Working through an antibody interface on VapC, one variant at a time

The target here is Ribonuclease VapC, the toxin half of a bacterial toxin-antitoxin pair. The site poses a mixed chemical problem. A greasy patch on its helices (Ile13, Tyr14, Leu16, Ala17) sits beside an exposed Trp49. Around these lie charged residues of both signs: Glu55 and Glu58 on one side, Lys50, Lys59, Lys90 and Lys110 on others. The loops at Asp18 and Gly51 also offer backbone groups for hydrogen bonding. A binder has to bury the greasy part without stranding charge or polar groups.

Target sequence: MGEGFLIDTNILIYYLADAMPEEELPKVEEILRKSFNVSIITKIEFLGWKGHTLEGFEKSKELISFAHVIPLTDEIADIAIELRRKVKVKLPDAVIAATALRHNLTLVTKNVKDFEKIEGLRIYNPFEKVDKRC

The binder is an antibody Fv, numbered here sequentially along each chain rather than by an antibody scheme.

Starting heavy-chain and light-chain sequences: VH: EVQLQQSGVELVRAGSSVKMSCKASGYTDTDGAINWVKQRPGQGLEWIGYNEIGTGATTYNEKFKGKTTLTVDKSSNTAYMQLRSLTSEDSAVYFCARPKGRRSSRYRIYWGQGTTLTVSS VL: DIQMTQIPSSLSASLGDRVSISCRASQDVDDFVNWYQQKPDGTIKLLIYFADNLQSGVPSRFSGSGSGTDYSLTISNLEQEDIATYFCQQFDEIPRTFGGGTKLEIK

Predicted structure:
């Protein structure tokens, strides 16, 4: 019944580095517990990141082991092809967006500008400043 | 309170070796990496490498392989850097730095005060 | 290795001025850039992490911006205590590399 999410590479890096905004961390952790979906592209980028320390790589392997890794299917590829014909988007981002669209998932990312031109794609940016006072 | 306390000024002869220390206090965890950084007078910063505190594993900048040895003593929470075959190019201030990425806290990097090494011929 | 080119190498400004320091990476570093302040006594601290996040305890007159290969540190309402040398650093890959530094003086 709840909203589903697809997590972008940089969000996972920020999370392990404790660089997430403090006020959004509870929501991000709930997403990771309840709806931890990633594209196969995200897995490759996250574990292949050249910035990892040795310990960081091992922690990253452990974290991604809890994710549902969505493969690049022909259906997702067809959507990605159409996206790249319609808008200027890099191949990895096109596959990530197509994965979110195919599975009706909200993309969790800081990089809104690269994705905002993609119609029908829902985005949650934990770094967007929101003034909520109760 | 987290602090990185580095050993004092070193004046040494060319061709010898030196070992300097970086002691952490106020830390409760045993993971993460201690980085070492070189700063020559009037120049920028060069990353030397790091020790993984939990495993003792070390990664070096290729430029400093053979020149340096990085070690950690977990029981005293102290990291060490040994420099060998010293030349005047090794005269610099050396810093240790330790990122502290705790889950319930903000991203931080703690820096030691620096150890000044002067190599005389 | 990723080269970080920092401009200017030195800067002289007046109290209350707004100044900007530029840092360009030799390749896209995907916002994995930190900014450091080194005071005249040699002590170093983190100002900005992940390109645009202000470290706790750092005055709000400091800000970071940029993406891809081009990053900036901006100091508004310059104060006497801002006399320092500023460094950018990439951590998108190992080895970590720093910009050459910008020495800021108040005239």
């Amino acid at each position: 019944m709840g909203e589903g999410f697809l997590i972008d590479t940089n969000i996972l890096i920020y999370y392990l580095a404790d660089a997430m905004p403090e006020e959004e961390l509870p929501k991000v952790e709930e997403i990771l517990r309840k709806s931890f979906n990633v594209s196969i592209i995200t897995k490759i980028e996250f574990l292949g990141w050249k910035g990892h320390t040795l310990e960081g790589f091992e922690k990253s392997k452990e974290l991604i082991s809890f994710a549902h890794v969505i493969p690049l299917t022909d259906e997702i590829a067809d959507i990605a092809i159409e996206l790249r014909r319609k808008v200027k988007v890099k191949l990895p981002d096109a596959v990530i967006a197509a994965t979110a669209l195919r599975h009706n998932l909200t993309l969790v990312t800081k990089n809104v500008k690269d994705f905002e031109k993609i119609e029908g794609l829902r985005i949650y940016n934990p770094f967007e400043k929101v003034d909520k006072r109760c | 309170e987290v602090q990185l306390q580095q050993s004092g000024v070193e004046l040494v002869r060319a061709g010898s070796s030196v070992k300097m220390s970086c002691k952490a206090s106020g830390y409760t965890d045993t993971d993460g990496a201690i980085n070492w950084v070189k700063q020559r007078p009037g120049q920028g910063l060069e990353w030397i490498g790091y020790n993984e505190i939990g495993t003792g594993a070390t990664t070096y900048n290729e430029k400093f392989k053979g020149k340096t040895t990085l070690t950690v003593d977990k029981s005293s929470n102290t990291a060490y850097m040994q420099l060998r075959s010293l030349t005047s190019e090794d005269s610099a201030v050396y810093f240790c730095a330790r990122p502290k990425g705790r889950r319930s806290s903000r991203y931080r990097i703690y820096w030691g005060q620096g150890t000044t090494l002067t190599v005389s011929s | 290795d990723i080269q970080m080119t920092q401009i200017p190498s030195s800067l002289s400004a007046s109290l209350g001025d707004r100044v900007s320091i530029s840092c360009r990476a030799s390749q896209d570093v995907d916002d994995f850039v930190n900014w450091y302040q080194q005071k005249p006594d040699g002590t170093i601290k983190l100002l900005i992490y992940f390109a645009d996040n202000l470290q706790s305890g750092v005055p709000s007159r400091f800000s970071g911006s940029g993406s891809g290969t081009d990053y900036s540190l901006t100091i508004s309402n310059l104060e006497q205590e801002d006399i320092a040398t500023y460094f950018c650093q990439q951590f998108d890959e190992i080895p970590r590399t720093f910009g050459g530094g910008t020495k800021l003086e108040i005239k």

Structures and outcomes alike are computed: each effect is a structure prediction model's score for the interface, and no experiment has confirmed any of them. Each variant was built on the working design, meaning the best one so far.

Variant 1 was heavy-chain p.Thr55Tyr/p.Ser104Gly. In this model, the pair appears to leave the binder better at binding the target, so both substitutions were carried forward. Thr55, in CDR-H2, had no steady contact, whereas Tyr55 packed on target Leu54, Glu55 and Glu58. Gly104, in CDR-H3, only grazed Asp18. The broad aromatic ring probably helped by covering surface that Thr could not reach, though the two changes were not separated.

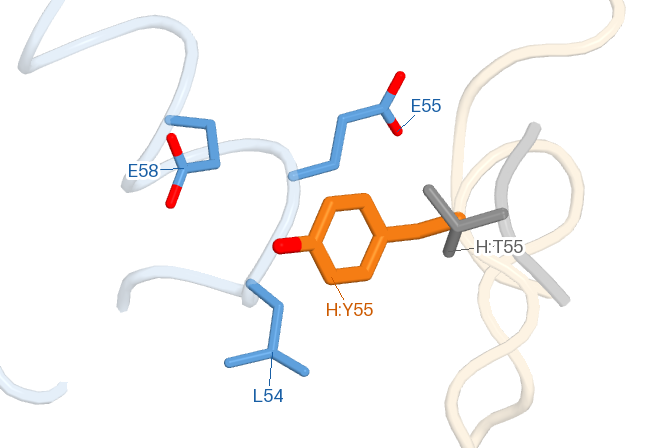
Close-up of heavy-chain p.Thr55Tyr, with the old side chain gray, the new one orange and target residues Leu54, Glu55 and Glu58 blue. In every panel, a dashed line is a polar contact in that particular model; the description keeps to bonds found in a majority of the models.

Variant 2 combined heavy-chain p.Tyr50Gly with light-chain p.Phe50Tyr. The pair is predicted to be a large loss for binding, and the working design stood. Heavy-chain Tyr50 (CDR-H2) had packed on Thr53, and light-chain Phe50 (CDR-L2) on Tyr14, Ala17 and Ala19. The model could not place the variant reliably, so its new contacts can't be read. Gly removes a whole side chain, which may be part of the reason.

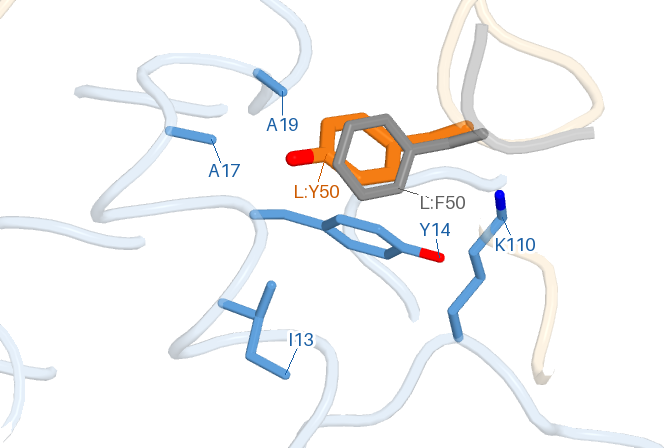
Close-up of light-chain p.Phe50Tyr, with target residues Ile13, Tyr14, Ala17, Ala19 and Lys110.

Variant 3 was heavy-chain p.Arg106Gln with light-chain p.Phe32His. According to the structural model, this sharply decreases binding to the target, and neither substitution was kept. The Arg106 side chain (CDR-H3) had hydrogen-bonded to the backbone of Asp18 and Met20, while Phe32 (CDR-L1) packed on Ile13 and Trp49. Again no trustworthy pose emerged. His is more polar than Phe and perhaps suits that greasy contact less well.

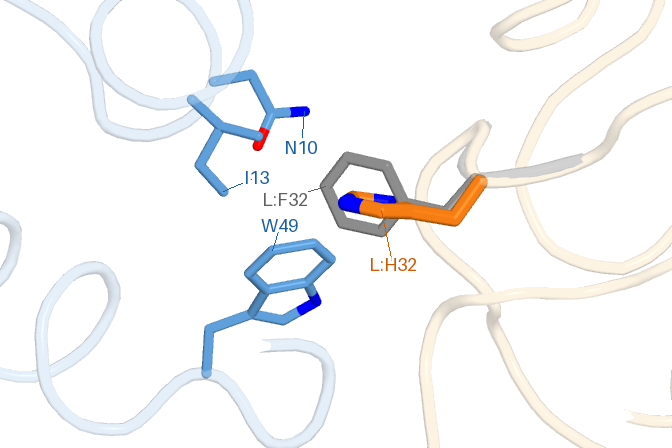
Close-up of light-chain p.Phe32His, the variant laid onto the earlier design's pose, with target residues Asn10, Ile13 and Trp49.

Variant 4 was heavy-chain p.Tyr107Asn with light-chain p.Tyr49Arg: binder likely looser than the working design, by the model's reckoning, so it was dropped. Tyr107 (CDR-H3) had packed on Ala17 and paired backbone to backbone with Asp18; Asn107 merely packed on Asp18. Tyr49, a framework residue, gave up its packing on Ala19, and Arg49 hydrogen-bonded to the backbone of Ala17 instead. The new polar contact probably did not repay the lost aromatic packing.

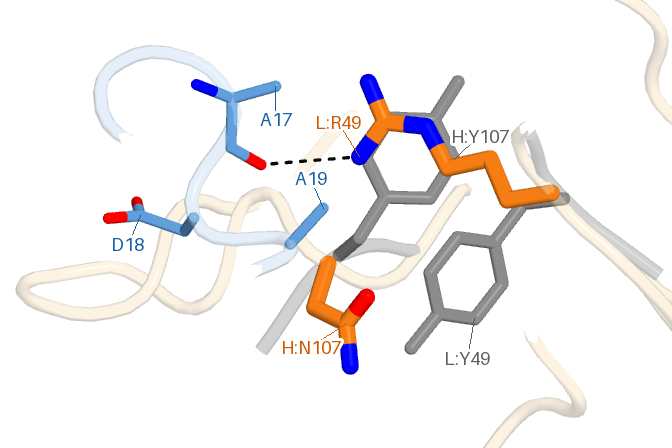
Close-up of heavy-chain p.Tyr107Asn and light-chain p.Tyr49Arg, with target residues Ala17, Asp18 and Ala19.

Variant 5 was heavy-chain p.Ser105Ile with light-chain p.Asn53Arg. Following this pair, the target is predicted to be bound much worse than by the working design, which was retained. Position 105 (CDR-H3) touched Asp18 only lightly before and after. In CDR-L2, Asn53 had grazed Lys110 and Phe127, and Arg53 packed on Pro21 and Phe127. A positive charge brought near Lys110 may be unwelcome, but the contacts don't account for so large a drop.

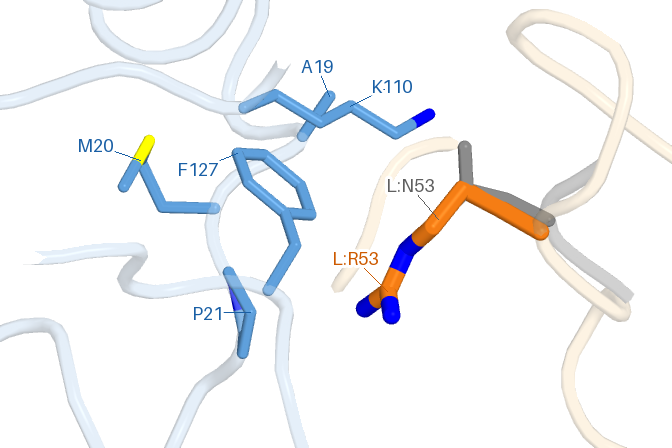
Close-up of light-chain p.Asn53Arg, with target residues Ala19, Met20, Pro21, Lys110 and Phe127.

Variant 6 was heavy-chain p.Arg106Gly with light-chain p.Ile94Pro. In this model, the pair appears to leave the binder better at binding the target, and both substitutions joined the working design. The Arg106 side-chain hydrogen bonds disappeared, but the backbone of 104, 105 and 106 now hydrogen-bonded to Asp18. Pro94 (CDR-L3) packed on Lys50, which Ile94 had only brushed, while light-chain Arg96 lost its bond to the Gly51 backbone. Gly's small size may have let the heavy-chain loop sit closer.

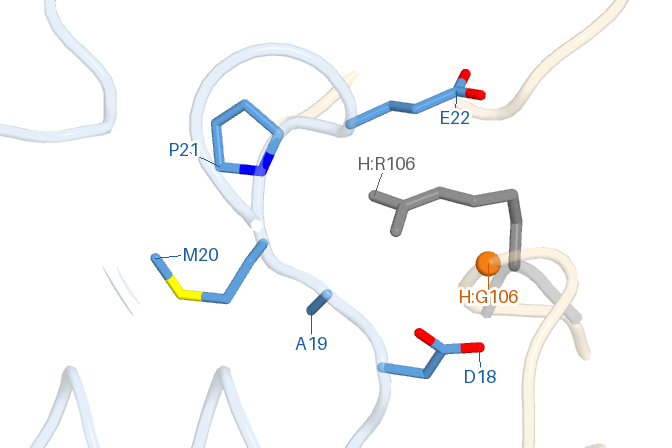
Close-up of heavy-chain p.Arg106Gly, with target residues Asp18, Ala19, Met20, Pro21 and Glu22.

Variant 7 was heavy-chain p.Tyr55Lys with light-chain p.Phe50Met. It is, as predicted, a loss for binding, and was not kept. Lys55 had no steady contact where Tyr55 had covered Leu54, Glu55 and Glu58. Met50 kept Tyr14 but lost Ala17 and Ala19, and the three backbone bonds to Asp18 vanished. Heavy-chain Arg103 gained a salt bridge to Glu29, evidently too little to compensate for the lost contacts.

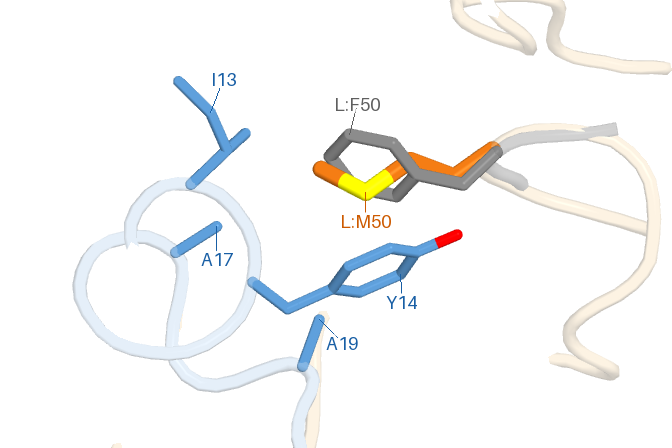
Close-up of light-chain p.Phe50Met, with target residues Ile13, Tyr14, Ala17 and Ala19.

Variant 8 was light-chain p.Asp31Asn/p.Phe91Tyr. According to the structural model, it greatly decreases binding to the target, so the working design was unchanged. Asp31 (CDR-L1) had only skimmed Tyr14 and Asn111, while Phe91 (CDR-L3) packed on Trp49. Tyr adds a polar hydroxyl to that ring, which might be awkward against Trp49. With no dependable pose, though, the size of the drop stays unexplained.

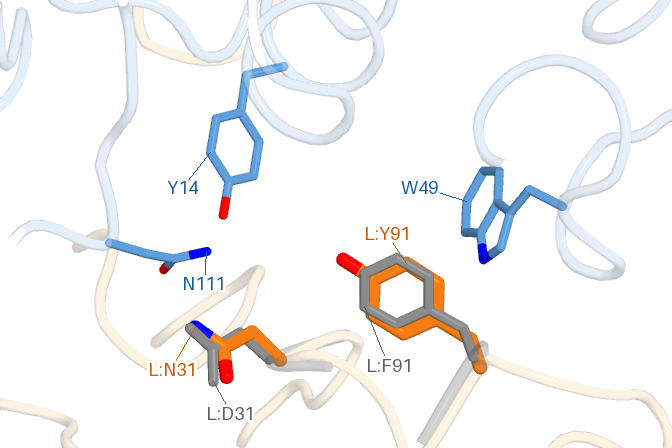
Close-up of light-chain p.Phe91Tyr and p.Asp31Asn, the variant laid onto the earlier design's pose, with target residues Tyr14, Trp49 and Asn111.

Variant 9 was light-chain p.Asn53Met/p.Arg96Phe: binder likely tighter than the working design, on the computed score, and both substitutions were carried forward. Met53 packed on Tyr14, Lys110 and Phe127, where Asn53 had made only slight contact with the last two. Phe96 (CDR-L3) lightly touched Gly51, much as Arg96 had touched Gly51 and Thr53. The likeliest reason is Met's longer, nonpolar side chain, but the pair was not split.

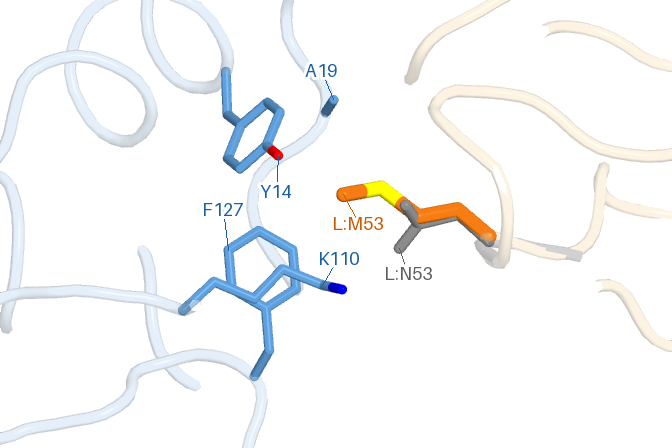
Close-up of light-chain p.Asn53Met, with target residues Tyr14, Ala19, Lys110 and Phe127.

Variant 10 was heavy-chain p.Tyr107Glu with light-chain p.Phe32Glu. Following this pair, the target is predicted to be bound far worse than by the working design, which stayed in place. Tyr107 had packed on Ala17 and Ala19 and paired with the Asp18 backbone; Phe32 had packed on Ile13 and Trp49. No reliable pose was found. Putting negative charges where aromatic rings had met nonpolar surface is a plausible cause.

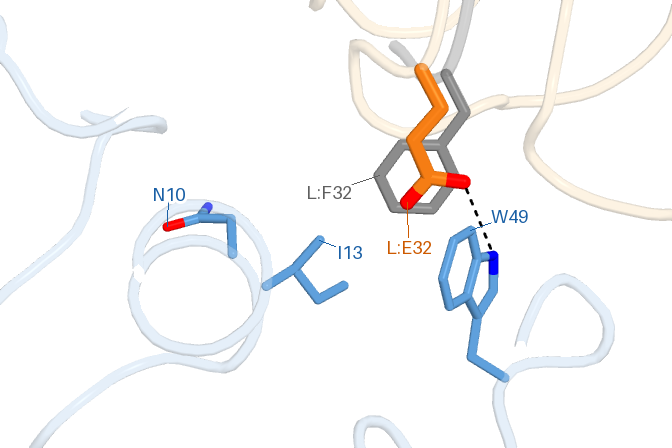
Close-up of light-chain p.Phe32Glu, with target residues Asn10, Ile13 and Trp49.

Variant 11 was heavy-chain p.Arg103Phe with light-chain p.Asp30Gly. In this model, the pair appears to leave the binder worse at binding the target, and it was set aside. The Arg103 side chain (CDR-H3) had hydrogen-bonded to the Tyr15 backbone and packed on Tyr15; Phe103 packed on Leu16 and Lys59 instead. Position 30 (CDR-L1) grazed Asn10 either way. Phe cannot replace Arg's side-chain hydrogen bond, and two of the backbone bonds to Asp18 also went, despite a new salt bridge there from Arg102.

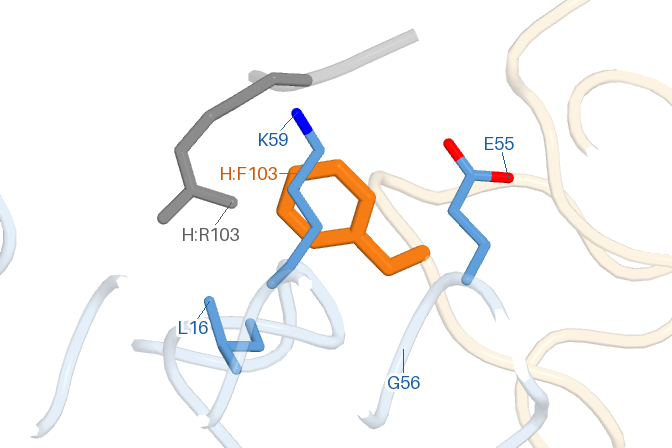
Close-up of heavy-chain p.Arg103Phe, the old binder laid onto the new pose, with target residues Leu16, Glu55, Gly56 and Lys59.

Variant 12 was heavy-chain p.Asp31Tyr with light-chain p.Asp92Glu. The pair is predicted to be a loss for binding and was not adopted. Tyr31 (CDR-H1) still packed on Glu55 but gave up Asp31's salt bridge to Lys59. Glu92 (CDR-L3) kept a backbone bond to Trp49, losing the side-chain bond there and the backbone pairing with Gly51. Glu's extra length may have disturbed this tight arrangement.

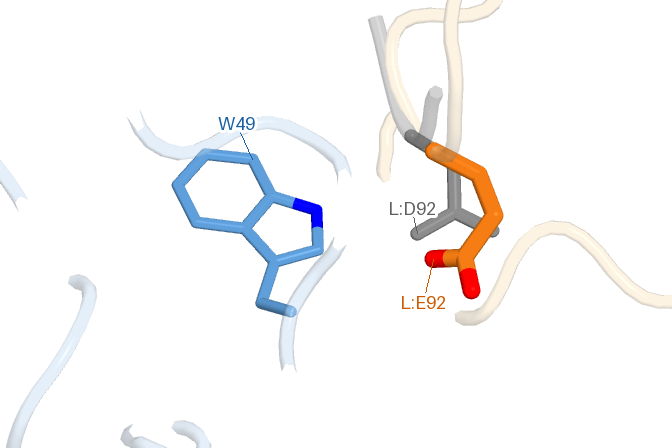
Close-up of light-chain p.Asp92Glu, with target residue Trp49.

Variant 13 was heavy-chain p.Tyr55Ile with light-chain p.Tyr49Asn. According to the structural model, it decreases binding to the target, so the working design carried on. Ile55 held on to Leu54 but not Glu55 or Glu58, and Asn49 lost the packing on Ala19. Both replacements are smaller than Tyr and probably cover less surface.

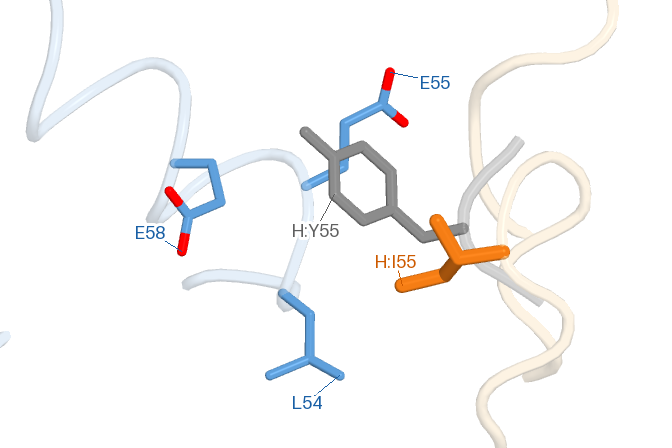
Close-up of heavy-chain p.Tyr55Ile, with target residues Leu54, Glu55 and Glu58.

Variant 14 was heavy-chain p.Tyr55Arg with light-chain p.Phe32Ser: binder likely much looser than the working design, according to the prediction, and neither change was kept. Arg might have been expected to pair with Glu55 or Glu58, but no trustworthy pose shows whether it did. Ser32 is too small to fill in for Phe32 against Ile13 and Trp49, which may have contributed.

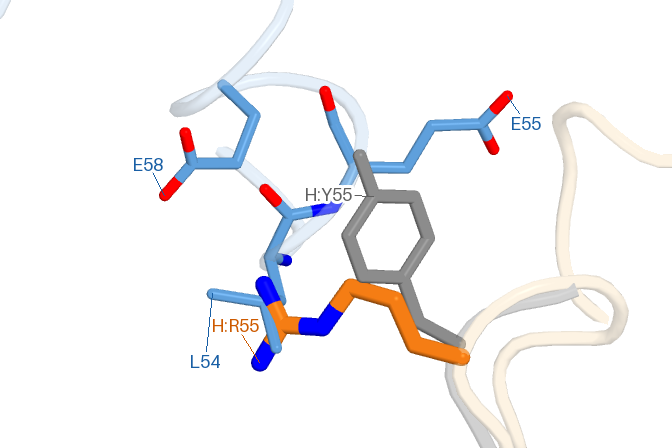
Close-up of heavy-chain p.Tyr55Arg, the variant laid onto the earlier design's pose, with target residues Leu54, Glu55 and Glu58.

Variant 15 was heavy-chain p.Gly104Met with light-chain p.Phe32Leu. Following this pair, the target is predicted to be bound worse than by the working design, which was kept. Met104 packed on Leu16 and Gly56, but the backbone bonds from 104, 105 and 106 to Asp18 were gone. Leu32 kept Trp49 and lost Ile13. Met's bulk may be what the close-fitting loop could not absorb.

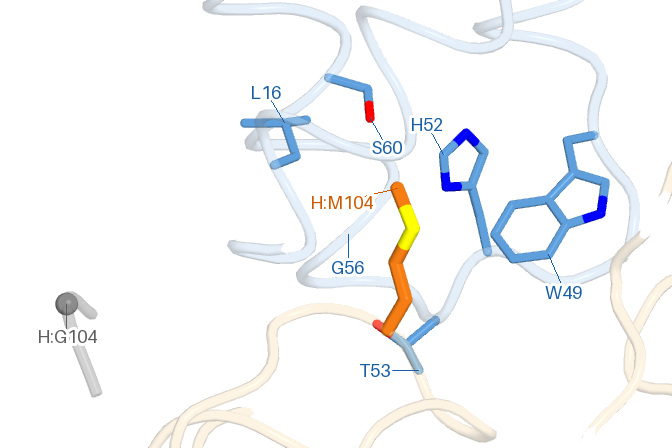
Close-up of heavy-chain p.Gly104Met, the old binder laid onto the new pose, with target residues Leu16, Trp49, His52, Thr53, Gly56 and Ser60.

Variant 16 was heavy-chain p.Gly32Arg with light-chain p.Phe32Leu. In this model, the pair appears to leave the binder worse at binding the target, and it was not carried forward. Gly32 (CDR-H1) had given a backbone hydrogen bond to Glu55; Arg32 just skimmed Leu16 and Asp18. Leu32 again kept only Trp49. Arg102 gained a salt bridge to Glu55, but two backbone bonds to Asp18 were lost. A large side chain in place of Gly probably disrupted the local fit.

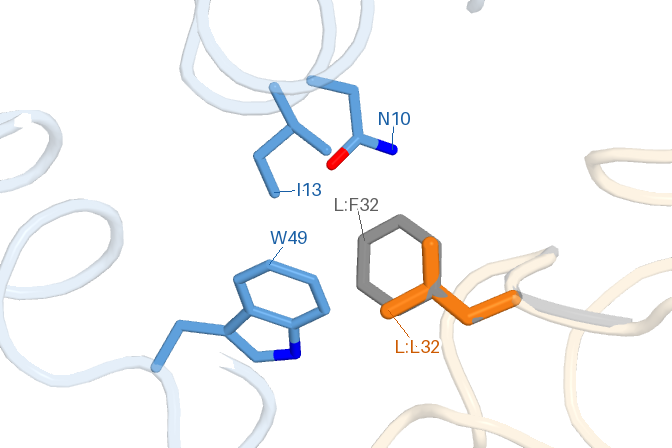
Close-up of light-chain p.Phe32Leu, with target residues Asn10, Ile13 and Trp49.

The best design overall was therefore the one from variant 9. It carries heavy-chain p.Thr55Tyr/p.Ser104Gly/p.Arg106Gly and light-chain p.Asn53Met/p.Ile94Pro/p.Arg96Phe, and is predicted to bind far better than the starting design.

Final heavy-chain and light-chain sequences: VH: EVQLQQSGVELVRAGSSVKMSCKASGYTDTDGAINWVKQRPGQGLEWIGYNEIGYGATTYNEKFKGKTTLTVDKSSNTAYMQLRSLTSEDSAVYFCARPKGRRGSGYRIYWGQGTTLTVSS VL: DIQMTQIPSSLSASLGDRVSISCRASQDVDDFVNWYQQKPDGTIKLLIYFADMLQSGVPSRFSGSGSGTDYSLTISNLEQEDIATYFCQQFDEPPFTFGGGTKLEIK

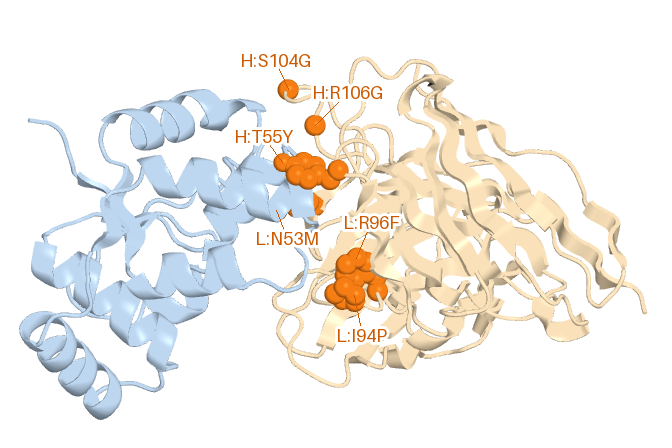
The whole final complex, with the target pale blue, the binder pale orange and the side chains that differ from the start shown as orange spheres.

What does this target want from a binder? The predictions favor aromatic side chains over the greasy patch. Light-chain Phe32 covers Ile13 and Trp49, and His, Glu, Ser and Leu all came with losses there, Leu's being the less severe. Light-chain Phe50 and Tyr49 and heavy-chain Tyr107 also look worth keeping, as does Phe91 against Trp49. Heavy-chain Tyr55 suits Leu54, Glu55 and Glu58 better than the Lys, Ile or Arg tried. At light-chain 53, a flexible nonpolar Met fared well and Arg badly.

Near Asp18, the predictions favor a slim CDR-H3 with Gly at 104 and 106, so that the backbone can do the bonding. Polar residues earn their place where they have a definite partner: heavy-chain Asp31 with Lys59, Arg103 with Tyr15, and light-chain Asp92 with Trp49 and Gly51. What to avoid is charge set against the greasy patch, bulk at heavy-chain 32 or 104, and shrinking the aromatics. Since every variant changed two positions at once, each of these lessons is a lean, not a proof.